Researcher: The target is a glycosyltransferase family 2 protein from Gammaproteobacteria: MTEEVVTSSAQNHFARYSHIESELIIDGCQPNLLPDLSVMIPTFRRPHLLKEAIESVVNQTAHGINVEIVIVDNDAGKNSTELSTLIESFFPNNVRLFRNKENIGMFGNWNRCIELARAPKLTILNDDDLLHPDFIRSVYEPDMKGMRVVTHKTFSTLTDCIWSEVKYDIKFTPLSLADFFIGNPVLGCLGMVMNKRCALSIGGYNPELWPTADYDFTYRYFTKYGLYKTNSCLSAYRWAENESLKVETLAGFLENDYKFRIKLVAEIMGNRNRSLLLSWLCNALAVYSAFTYKTVNSNFDVENSLQRASIQTNGLLWLKNSIVRKVFGRIYPAFVGLIFNFNKGLQ

The starting minibinder is: STFLESFIELAMEMDPEERSLIFYAFMSVAAERFGEDDDDALMDFLESDSADAVREFEASFDRSSGSDDPSYRLLRRVLERILRRFESR

The two are predicted to dock like this:
């Protein structure tokens, strides 16, 4: 029996909040600007962090690329003089400020960023993250539909974010199904340039899949248009201990990653023994993750989380041993890559 | 074929319980032989087709006190099949 990768009809997640308007508050763009790239910055009550994010865009070394910067404020109903003053301080850069009439959540606001972009290409930069000065020059490609994604570093404060020089000869390598089985190849929306029409055509981010709506969106984009990644570090993620370490967030990652992998295995055509081995790995990777999450948050309940997600743990609890688990973590990507391409290795 | 390719081919023929046993045993021996810090050596071994490298890996068993464990016996049989493939080329 052969199975294709099933591309369901795109659900239109943009419709979820279509009844909630985004009001244009400030339009600092030149009247006849035809932007090549929209840098979309969702924000919520963080003007000091937002300032740093905008500065990282203003300081880009790109030449001949018309850039607009669009801030989409999710803090409905508040007239923020501080935010307005901040945005005006970036004139005469091409900046626009929108405010949502209601808070539409993180993924809702990422979808609104896609809708409000005027350029054919866009990148979403969270208000607490940074882009390398050479990001736009390195990543922008006007004719390509596929998503281009960079590697990130982590930082705590602006002075901790020290950039290395980036070679002009940056190589982007296409991702494969194996890469998506290994894990989520992106970090939210950070460091990626996408085609607006392509993002619209696949229906945007699905907020019901929190906390892994990024994994789902990026996979759907990948299956239709491709995804290309570089090892060059061109973005920076601000580490915030409290948000990513909550027990409910970790439980959501565990369950949704497992369900995604199981779905991916079911979509793969071919050898029954390969499918059974990958199904075993779905459970092994879930157990691996659960014990890792326990080290991140001591309140994380491994047994209950695995049970609630219906993850089969028989013969897998040896992953509790931290040294064995670390070895497993280093080598499982190679196992997955080989298993996905097994028939190629035999030819 | 590399060690990794041969190992996966054999794992594909096993039932889920046998898979858990050989992966456990392999990870335990690899942790002991390569430790946490020698990623290059571990990856070089996995990508190798050297019979000597497999023999050296198997010798790490003898240092492990679990050599009579069913998982380690199963792993030994797997390593010996891989050795025969490498030596027959």
């Amino acid at each position: 029996m052969t199975e294709e990768v099933v591309t369901s009809s795109a659900q239109n997640h943009f419709a979820r909040y279509s009844h909630i308007e985004s009001e244009l508050i400030i339009d600092g763009c030149q009247p006849n600007l035809l932007p090549d790239l929209s840098v979309m910055i969702p924000t919520f009550r963080r003007p000091h962090l937002l300032k740093e994010a905008i500065e990282s865009v203003v300081n880009q070394t790109a030449h001949g690329i018309n850039v607009e910067i669009v801030i989409v404020d999710n803090d409905a109903g508040k007239n923020s003089t501080e935010l307005s003053t901040l945005i005006e301080s970036f004139f005469p850069n091409n900046v626009r400020l929108f405010r949502n009439k209601e808070n539409i959540g993180m993924f809702g606001n990422w979808n609104r960023c896609i809708e409000l972009a005027r350029a054919p290409k866009l990148t979403i930069l969270n208000d607490d993250d940074l882009l390398h000065p050479d990001f736009i020059r390195s990543v922008y490609e006007p004719d390509m539909k596929g998503m281009r994604v960079v590697t990130h570093k982590t930082f705590s404060t602006l002075t901790d974010c020290i950039w290395s020089e980036v070679k002009y000869d940056i190589k982007f390598t296409p991702l494969s199904l194996a890469d998506f089985f290994i894990g989520n190849p992106v970090l939210g929306c950070l460091g990626m340039v996408m085609n607006k029409r392509c993002a619209l055509s696949i229906g945007g981010y699905n907020p019901e899949l929190w906390p892994t709506a990024d994994y789902d969106f990026t996979y759907r984009y990948f299956t239709k248009y491709g995804l290309y990644k570089t090892n060059s570090c061109l973005s920076a993620y601000r580490w915030a201990e409290n948000e990513s370490l909550k027990v409910e967030t970790l439980a959501g990652f565990l369950e949704n990653d497992y369900k995604f992998r199981i779905k991916l295995v079911a979509e793969i055509m071919g050898n029954r023994n390969r499918s059974l081995l990958l199904s075993w790995l779905c459970n092994a990777l879930a157990v691996y993750s659960a014990f890792t999450y326990k080290t991140v948050n001591s309140n994380f309940d491994v047994e209950n989380s695995l049970q609630r997600a219906s993850i089969q743990t028989n013969g897998l609890l040896w992953l509790k041993n931290s040294i064995v688990r670390k070895v497993f973590g280093r080598i499982y990507p190679a196992f997955v890559g080989l298993i996905f391409n097994f028939n190629k290795g035999l030819q | 074929s590399t060690f990794l390719e041969s190992f996966i081919e054999l794992a594909m023929e096993m039932d889920p319980e046998e898979r858990s046993l050989i992966f456990y045993a392999f990870m335990s021996v690899a942790a002991e032989r390569f430790g946490e810090d020698d990623d290059d050596a571990l990856m070089d071994f996995l990508e190798s087709d050297s019979a000597d490298a497999v023999r050296e890996f198997e010798a790490s068993f003898d240092r492990s006190s679990g050599s009579d464990d069913p998982s380690y016996r199963l792993l030994r049989r797997v390593l010996e099949r891989i050795l025969r493939r490498f030596e027959s080329r």

Where do they meet?

Modeller: The binder's three helices cover a mostly helical, hydrophobic target surface that includes Trp280, Trp318, Val327, Ile331 and Phe335, with charged Lys326 and Arg330 alongside. All structures and binding effects here are computed predictions, not laboratory measurements.

Researcher: The first trial is L42F, in the binder's third helix, where Leu42 rests on target Ile331. Would you keep it or drop it?

Modeller: Drop it; predicted binding suffers. Phe42 reaches target Val327 as well as Ile331, but binder Phe26 loses Ile331 and binder Glu36 loses target Ile323. The ring probably crowds its neighbours.

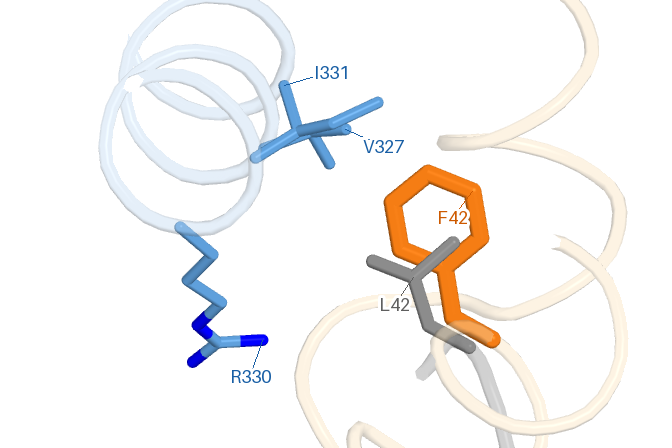
L42F beside target Val327, Arg330 and Ile331, with the old side chain gray, the new one orange and target residues blue. Each close-up shows one of several predicted models, with close polar atoms joined by dashes; some don't hold up in repeat predictions, and the text doesn't count them.

Researcher: Next come F7G and Y24W together. Phe7, in the first helix, touches target Phe335, and Tyr24, in the second, touches target Trp318. Is this binder stronger or weaker than the parent sequence, the best so far?

Modeller: Neither; it is predicted to bind about equally, so the parent stays. Trp24 keeps Trp318, while Gly7 and binder Met27 both lose Phe335. Phe7 may be dispensable, unless the mutations offset each other.

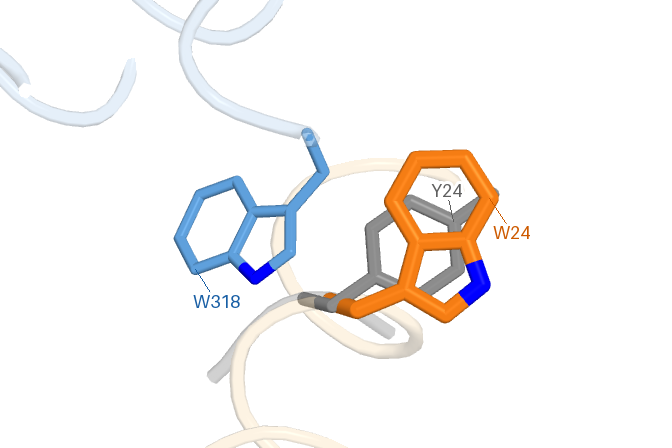
Y24W beside target Trp318.

Researcher: Second-helix Ala31 grazes target Ile323 and Val327, and third-helix Met43 grazes target Ala334. Does combining A31V and M43R help or hurt?

Modeller: It hurts, by prediction. Val31 sits against Ile323 and Val327, Arg43 finds no lasting partner, and binder Asp37 gains a salt bridge to target Lys326. The added contacts don't explain the decline, and either mutation could be responsible.

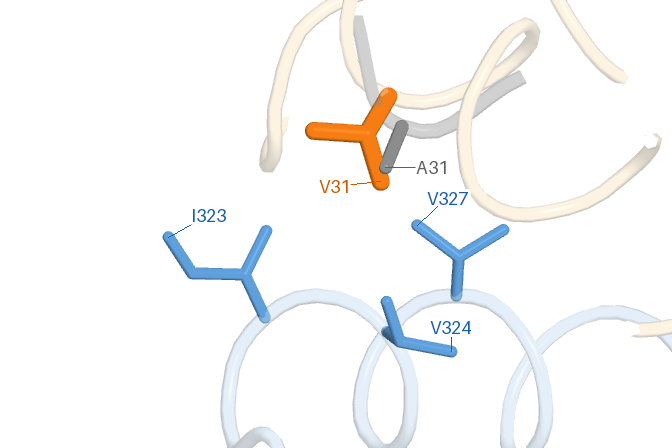
A31V beside target Ile323, Val324 and Val327.

Researcher: Met27, in the second helix, lies among target Trp318, Val327, Phe328, Ile331 and Phe335. Is binding preserved, improved or reduced following M27K?

Modeller: Predicted binding is greatly reduced, and the binder can no longer be placed reliably on the target. Lysine resembles methionine in length, but burying its charge among these hydrophobic side chains is probably very costly.

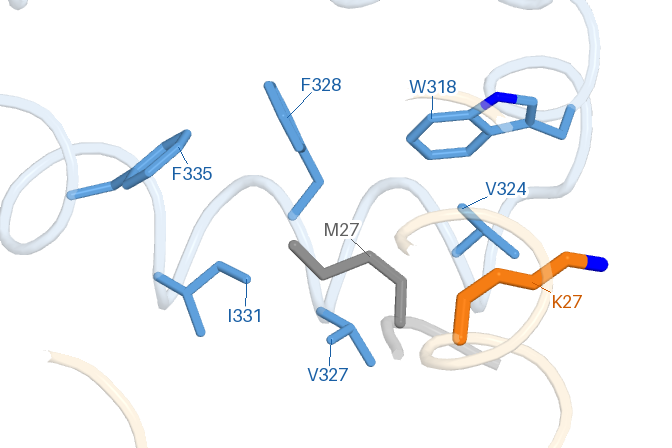
M27K with target Trp318, Val327, Phe328, Ile331 and Phe335.

Researcher: Back to Ala31, on the fringe of target Ile323 and Val327. Would you keep A31E?

Modeller: No; modelled binding suffers. Glu31 contacts both residues, but binder Met27 loses target Phe335 and binder Glu36 loses Ile323. Since the valine variant also falls behind, room may be limited here, and an acid is a poor match for nonpolar partners.

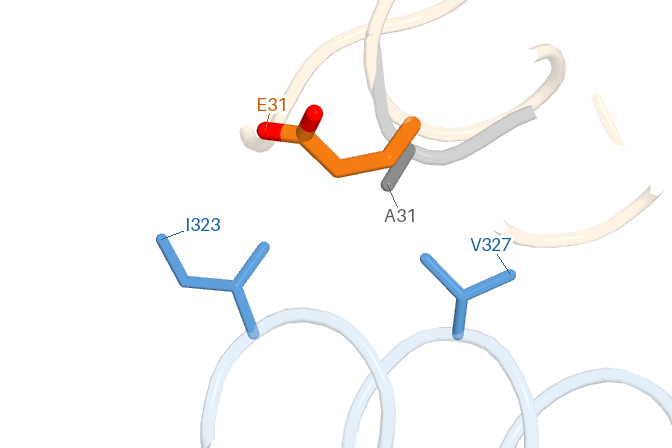
A31E beside target Ile323 and Val327.

Researcher: Asp37, in a binder loop, only brushes target Arg330. Does D37I make a stronger or weaker binder?

Modeller: Neither; the prediction is about level, and the parent stays. Ile37 hydrogen-bonds to Arg330 through the backbone, while binder Glu36 loses target Ile323. Such a bond needs no particular side chain, which may explain the tolerance.

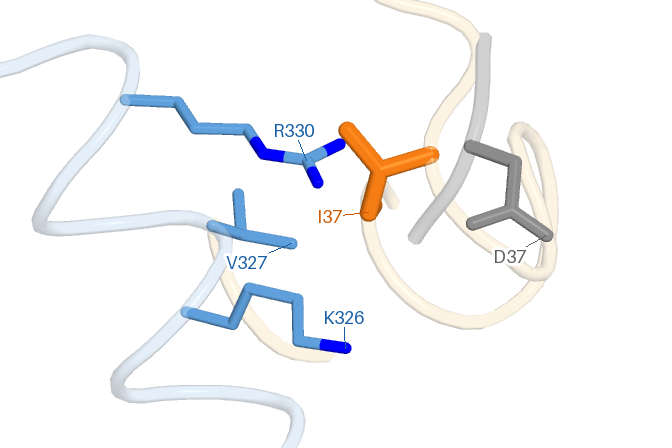
D37I near target Lys326, Val327 and Arg330.

Researcher: Ile8, in the first helix, sits against target Phe335, Ile339 and Phe342. Does I8T help or hurt?

Modeller: It helps predicted binding, and this becomes the parent sequence. Thr8 keeps Phe335 and Phe342 and trades Ile339 for Leu338. Threonine is branched like isoleucine but smaller, so it may let the helix settle more comfortably, though the contacts alone don't establish that.

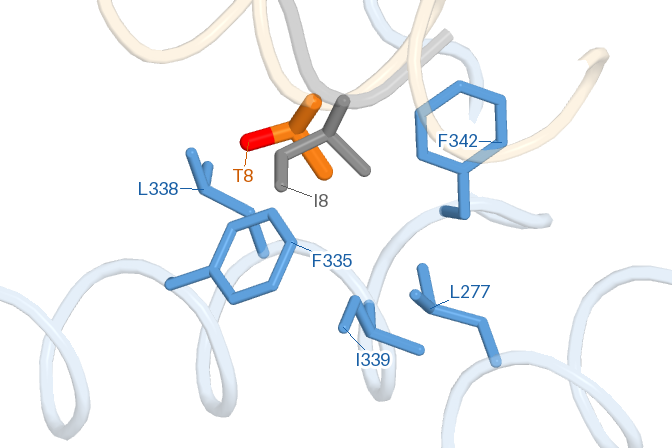
I8T beside target Phe335, Leu338, Ile339 and Phe342.

Researcher: First-helix Met12 now touches target Arg274, Leu277 and Phe342, and second-helix Phe23 touches target Trp280, Trp318 and Phe335. What happens to binding with M12V plus F23Y?

Modeller: It is predicted to be reduced, so both are dropped. Val12 touches only target Asn273, while Tyr23 keeps the same aromatic partners. Valine's shorter reach or a buried tyrosine hydroxyl could be the cause; this trial can't separate them.

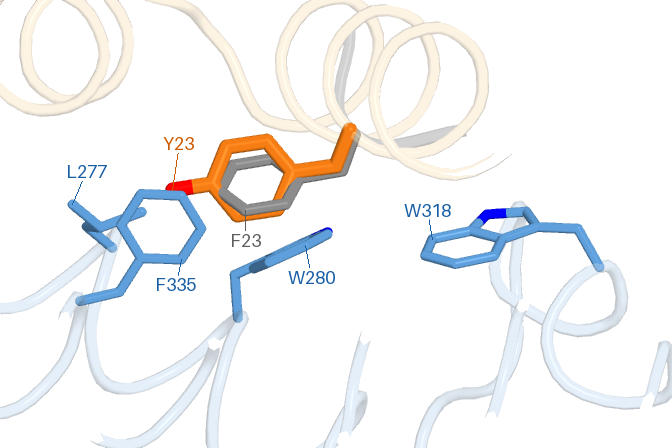
F23Y among target Leu277, Trp280, Trp318 and Phe335.

Researcher: Now F23M alone, replacing the ring between target Trp280, Trp318 and Phe335. Keep it or drop it?

Modeller: Keep it; computed binding improves, giving a new parent sequence. Met23 holds Trp280 and Phe335 but not Trp318. Binder Met27 also loses target Val327, and binder Glu36 its salt bridge to target Lys326. Those losses don't explain a gain; perhaps a flexible chain fits between the rings with less strain.

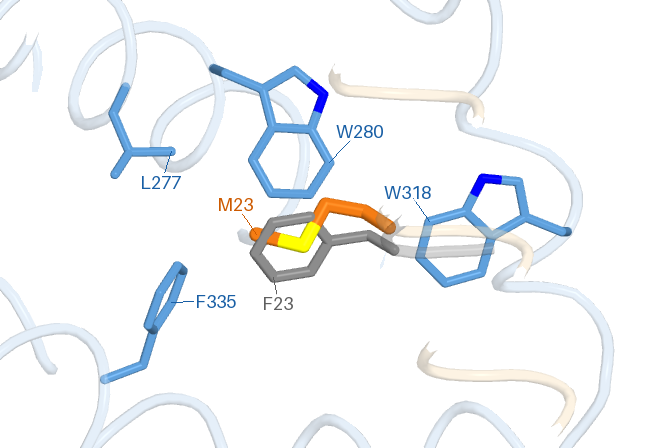
F23M among target Leu277, Trp280, Trp318 and Phe335.

Researcher: Second-helix Arg19 leans on target Leu277, and third-helix Asp39 forms a salt bridge with target Arg330. With R19F and D39L, is the binder stronger or weaker?

Modeller: Stronger, in the prediction, and both enter the parent sequence. Phe19 spans target Leu277, Trp280 and Phe335, and Leu39 lies against target Val327 and Arg330. Binder Asp40 takes over the Arg330 salt bridge, and Glu36 regains its bridge to Lys326. Binder Met23 shifts from Phe335 to Trp318, and Phe26 leaves Ile331. The pair probably covers more hydrophobic surface while charge pairing survives, though neither mutation can take the credit alone.

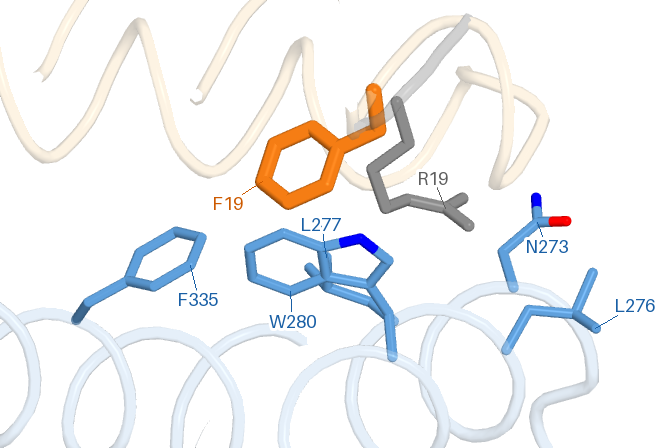
R19F beside target Leu277, Trp280 and Phe335.

Researcher: First-helix Ala11 touches target Leu277, and second-helix Ser20 hydrogen-bonds to target Trp280. Do A11L and S20N together help or hurt?

Modeller: Neither; predicted binding barely moves, and the parent stays. Leu11 reaches target Phe335, and Asn20 hydrogen-bonds to target Trp318 and the Gly315 backbone. Meanwhile, binder Phe19 loses Phe335 and Thr8 loses target Ile339. Gains and losses plausibly cancel.

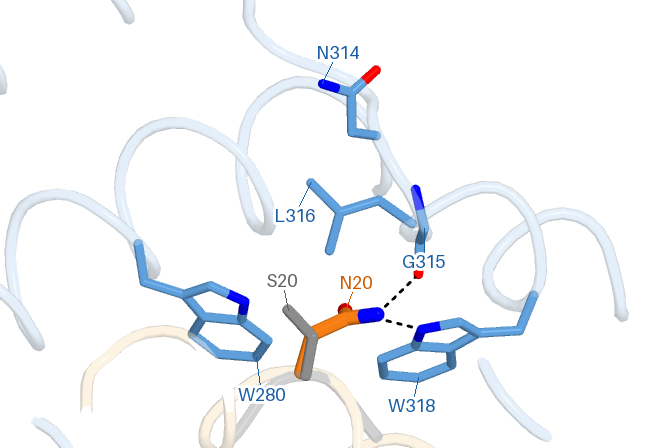
S20N near target Trp280, Gly315 and Trp318.

Researcher: Leu4, early in the first helix, rests on target Ala334 and Leu338, and Leu42 on target Ile331. How does binding fare following L4W with L42K?

Modeller: Modelled binding is sharply reduced. Trp4 moves onto Ile331, and Lys42 has no stable target contact. Binder Glu5 loses Leu338 and Leu46 loses Ile331, despite some new contacts elsewhere. Bulk and charge together seem to disrupt the packing here, with their separate shares unknown.

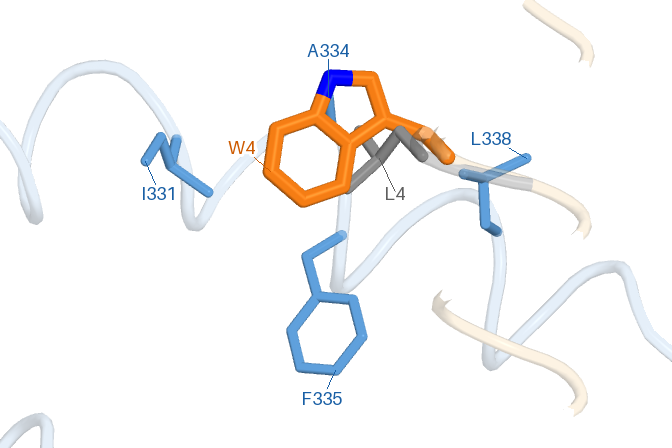
L4W near target Ile331, Ala334, Phe335 and Leu338.

Researcher: In this parent, Thr8 touches target Phe335, Leu338 and Ile339, and Met23 touches target Trp280 and Trp318. Would you keep T8M with M23L?

Modeller: Drop them; expected binding suffers. Met8 keeps the same partners and Leu23 adds target Phe328 and Phe335, but binder Phe19 loses Phe335 and Ser20 loses its hydrogen bond to Trp280. Extra length at 8 or branching at 23 may push neighbours out of place.

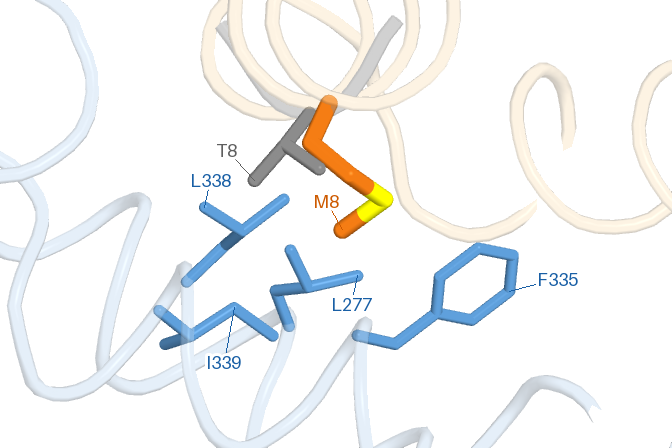
T8M beside target Leu277, Phe335, Leu338 and Ile339.

Researcher: Pro16, near the start of the second helix, hardly reaches target Trp280. Is the P16E variant stronger or weaker?

Modeller: Neither; it is modelled as roughly equivalent, so Pro16 stays. Glu16 is just as marginal to Trp280, although binder Met23 loses target Trp318. The position probably lies too far out to matter much.

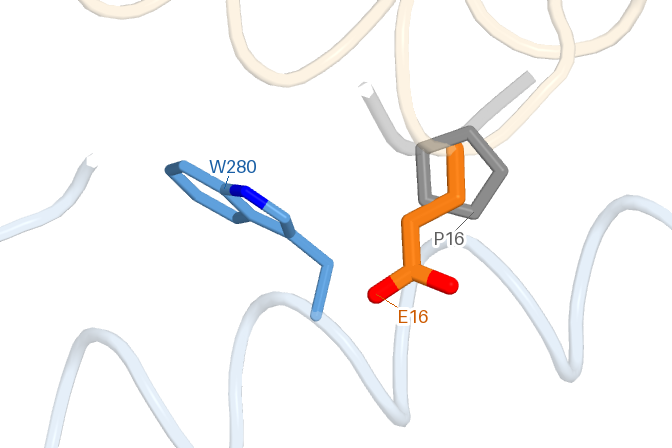
P16E near target Trp280.

Researcher: Binder Phe19 covers target Leu277, Trp280 and Phe335. Does F19I help or hurt?

Modeller: Neither, as far as the prediction shows, and Phe19 stays. Ile19 keeps Leu277 and Trp280, and binder Met23 picks up Phe335. With that neighbour filling in, an aromatic ring appears unnecessary.

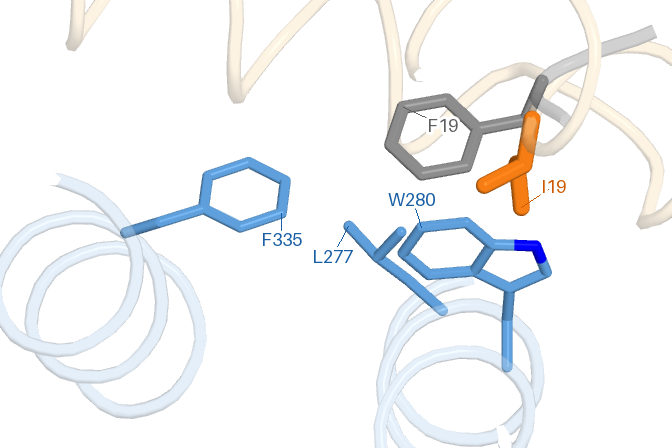
F19I beside target Leu277, Trp280 and Phe335.

Researcher: Binder Leu39 lies against target Val327 and Arg330. Is binding preserved, improved or reduced following L39V?

Modeller: Reduced, according to the prediction, so Leu39 stays. Val39 keeps Arg330 but loses Val327, and binder Asp40 loses its salt bridge, although Ala11 gains target Phe335. Valine is probably too short to span this patch, and it is also less suited to a helix.

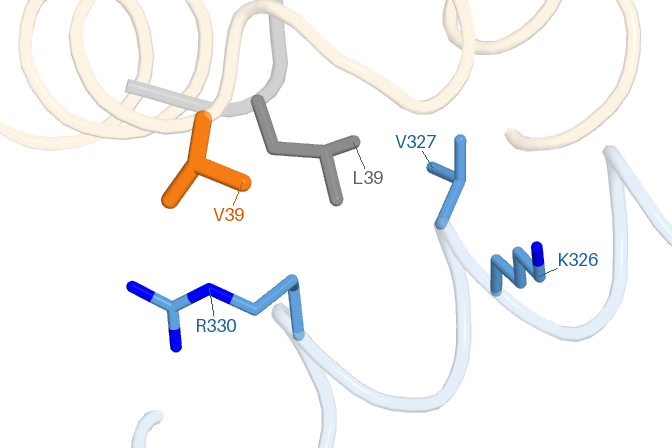
L39V near target Lys326, Val327 and Arg330.

Researcher: Which design is best overall?

Modeller: The one carrying I8T, R19F, F23M and D39L. It is predicted to bind far better than the start, with a confidently modelled interface: STFLESFTELAMEMDPEEFSLIMYAFMSVAAERFGEDDLDALMDFLESDSADAVREFEASFDRSSGSDDPSYRLLRRVLERILRRFESR

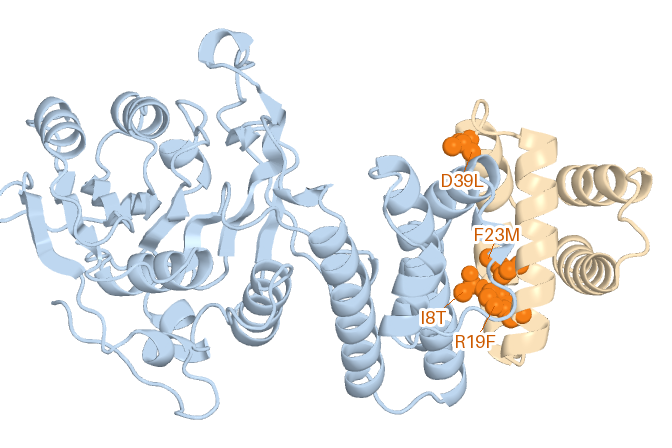
The final complex, with the target pale blue, the binder pale orange and side chains that differ from the start as orange spheres.

Researcher: So what does this target want from a binder?

Modeller: The predictions favor well-fitted, mostly nonpolar side chains over sheer bulk. Binder Met27 sits centrally among target Trp318, Val327, Phe328 and Ile331. Flexible methionine at 23 and either phenylalanine or isoleucine at 19 suit the patch around target Trp280, where binder Ser20 adds a hydrogen bond. In the first helix, compact Thr8 suits target Phe335 and Leu338, flanked by binder Leu4 and Met12. In the third, leucines at 39, 42 and 46 cover target Val327 and Ile331, while binder Glu36 and Asp40 pair with target Lys326 and Arg330.

Binder positions 16 and 37 look tolerant. The predictions argue against a buried charge at 27, enlarging Ala31, replacing Leu42 with a ring, shortening Leu39, and combining bulk at 4 with charge at 42.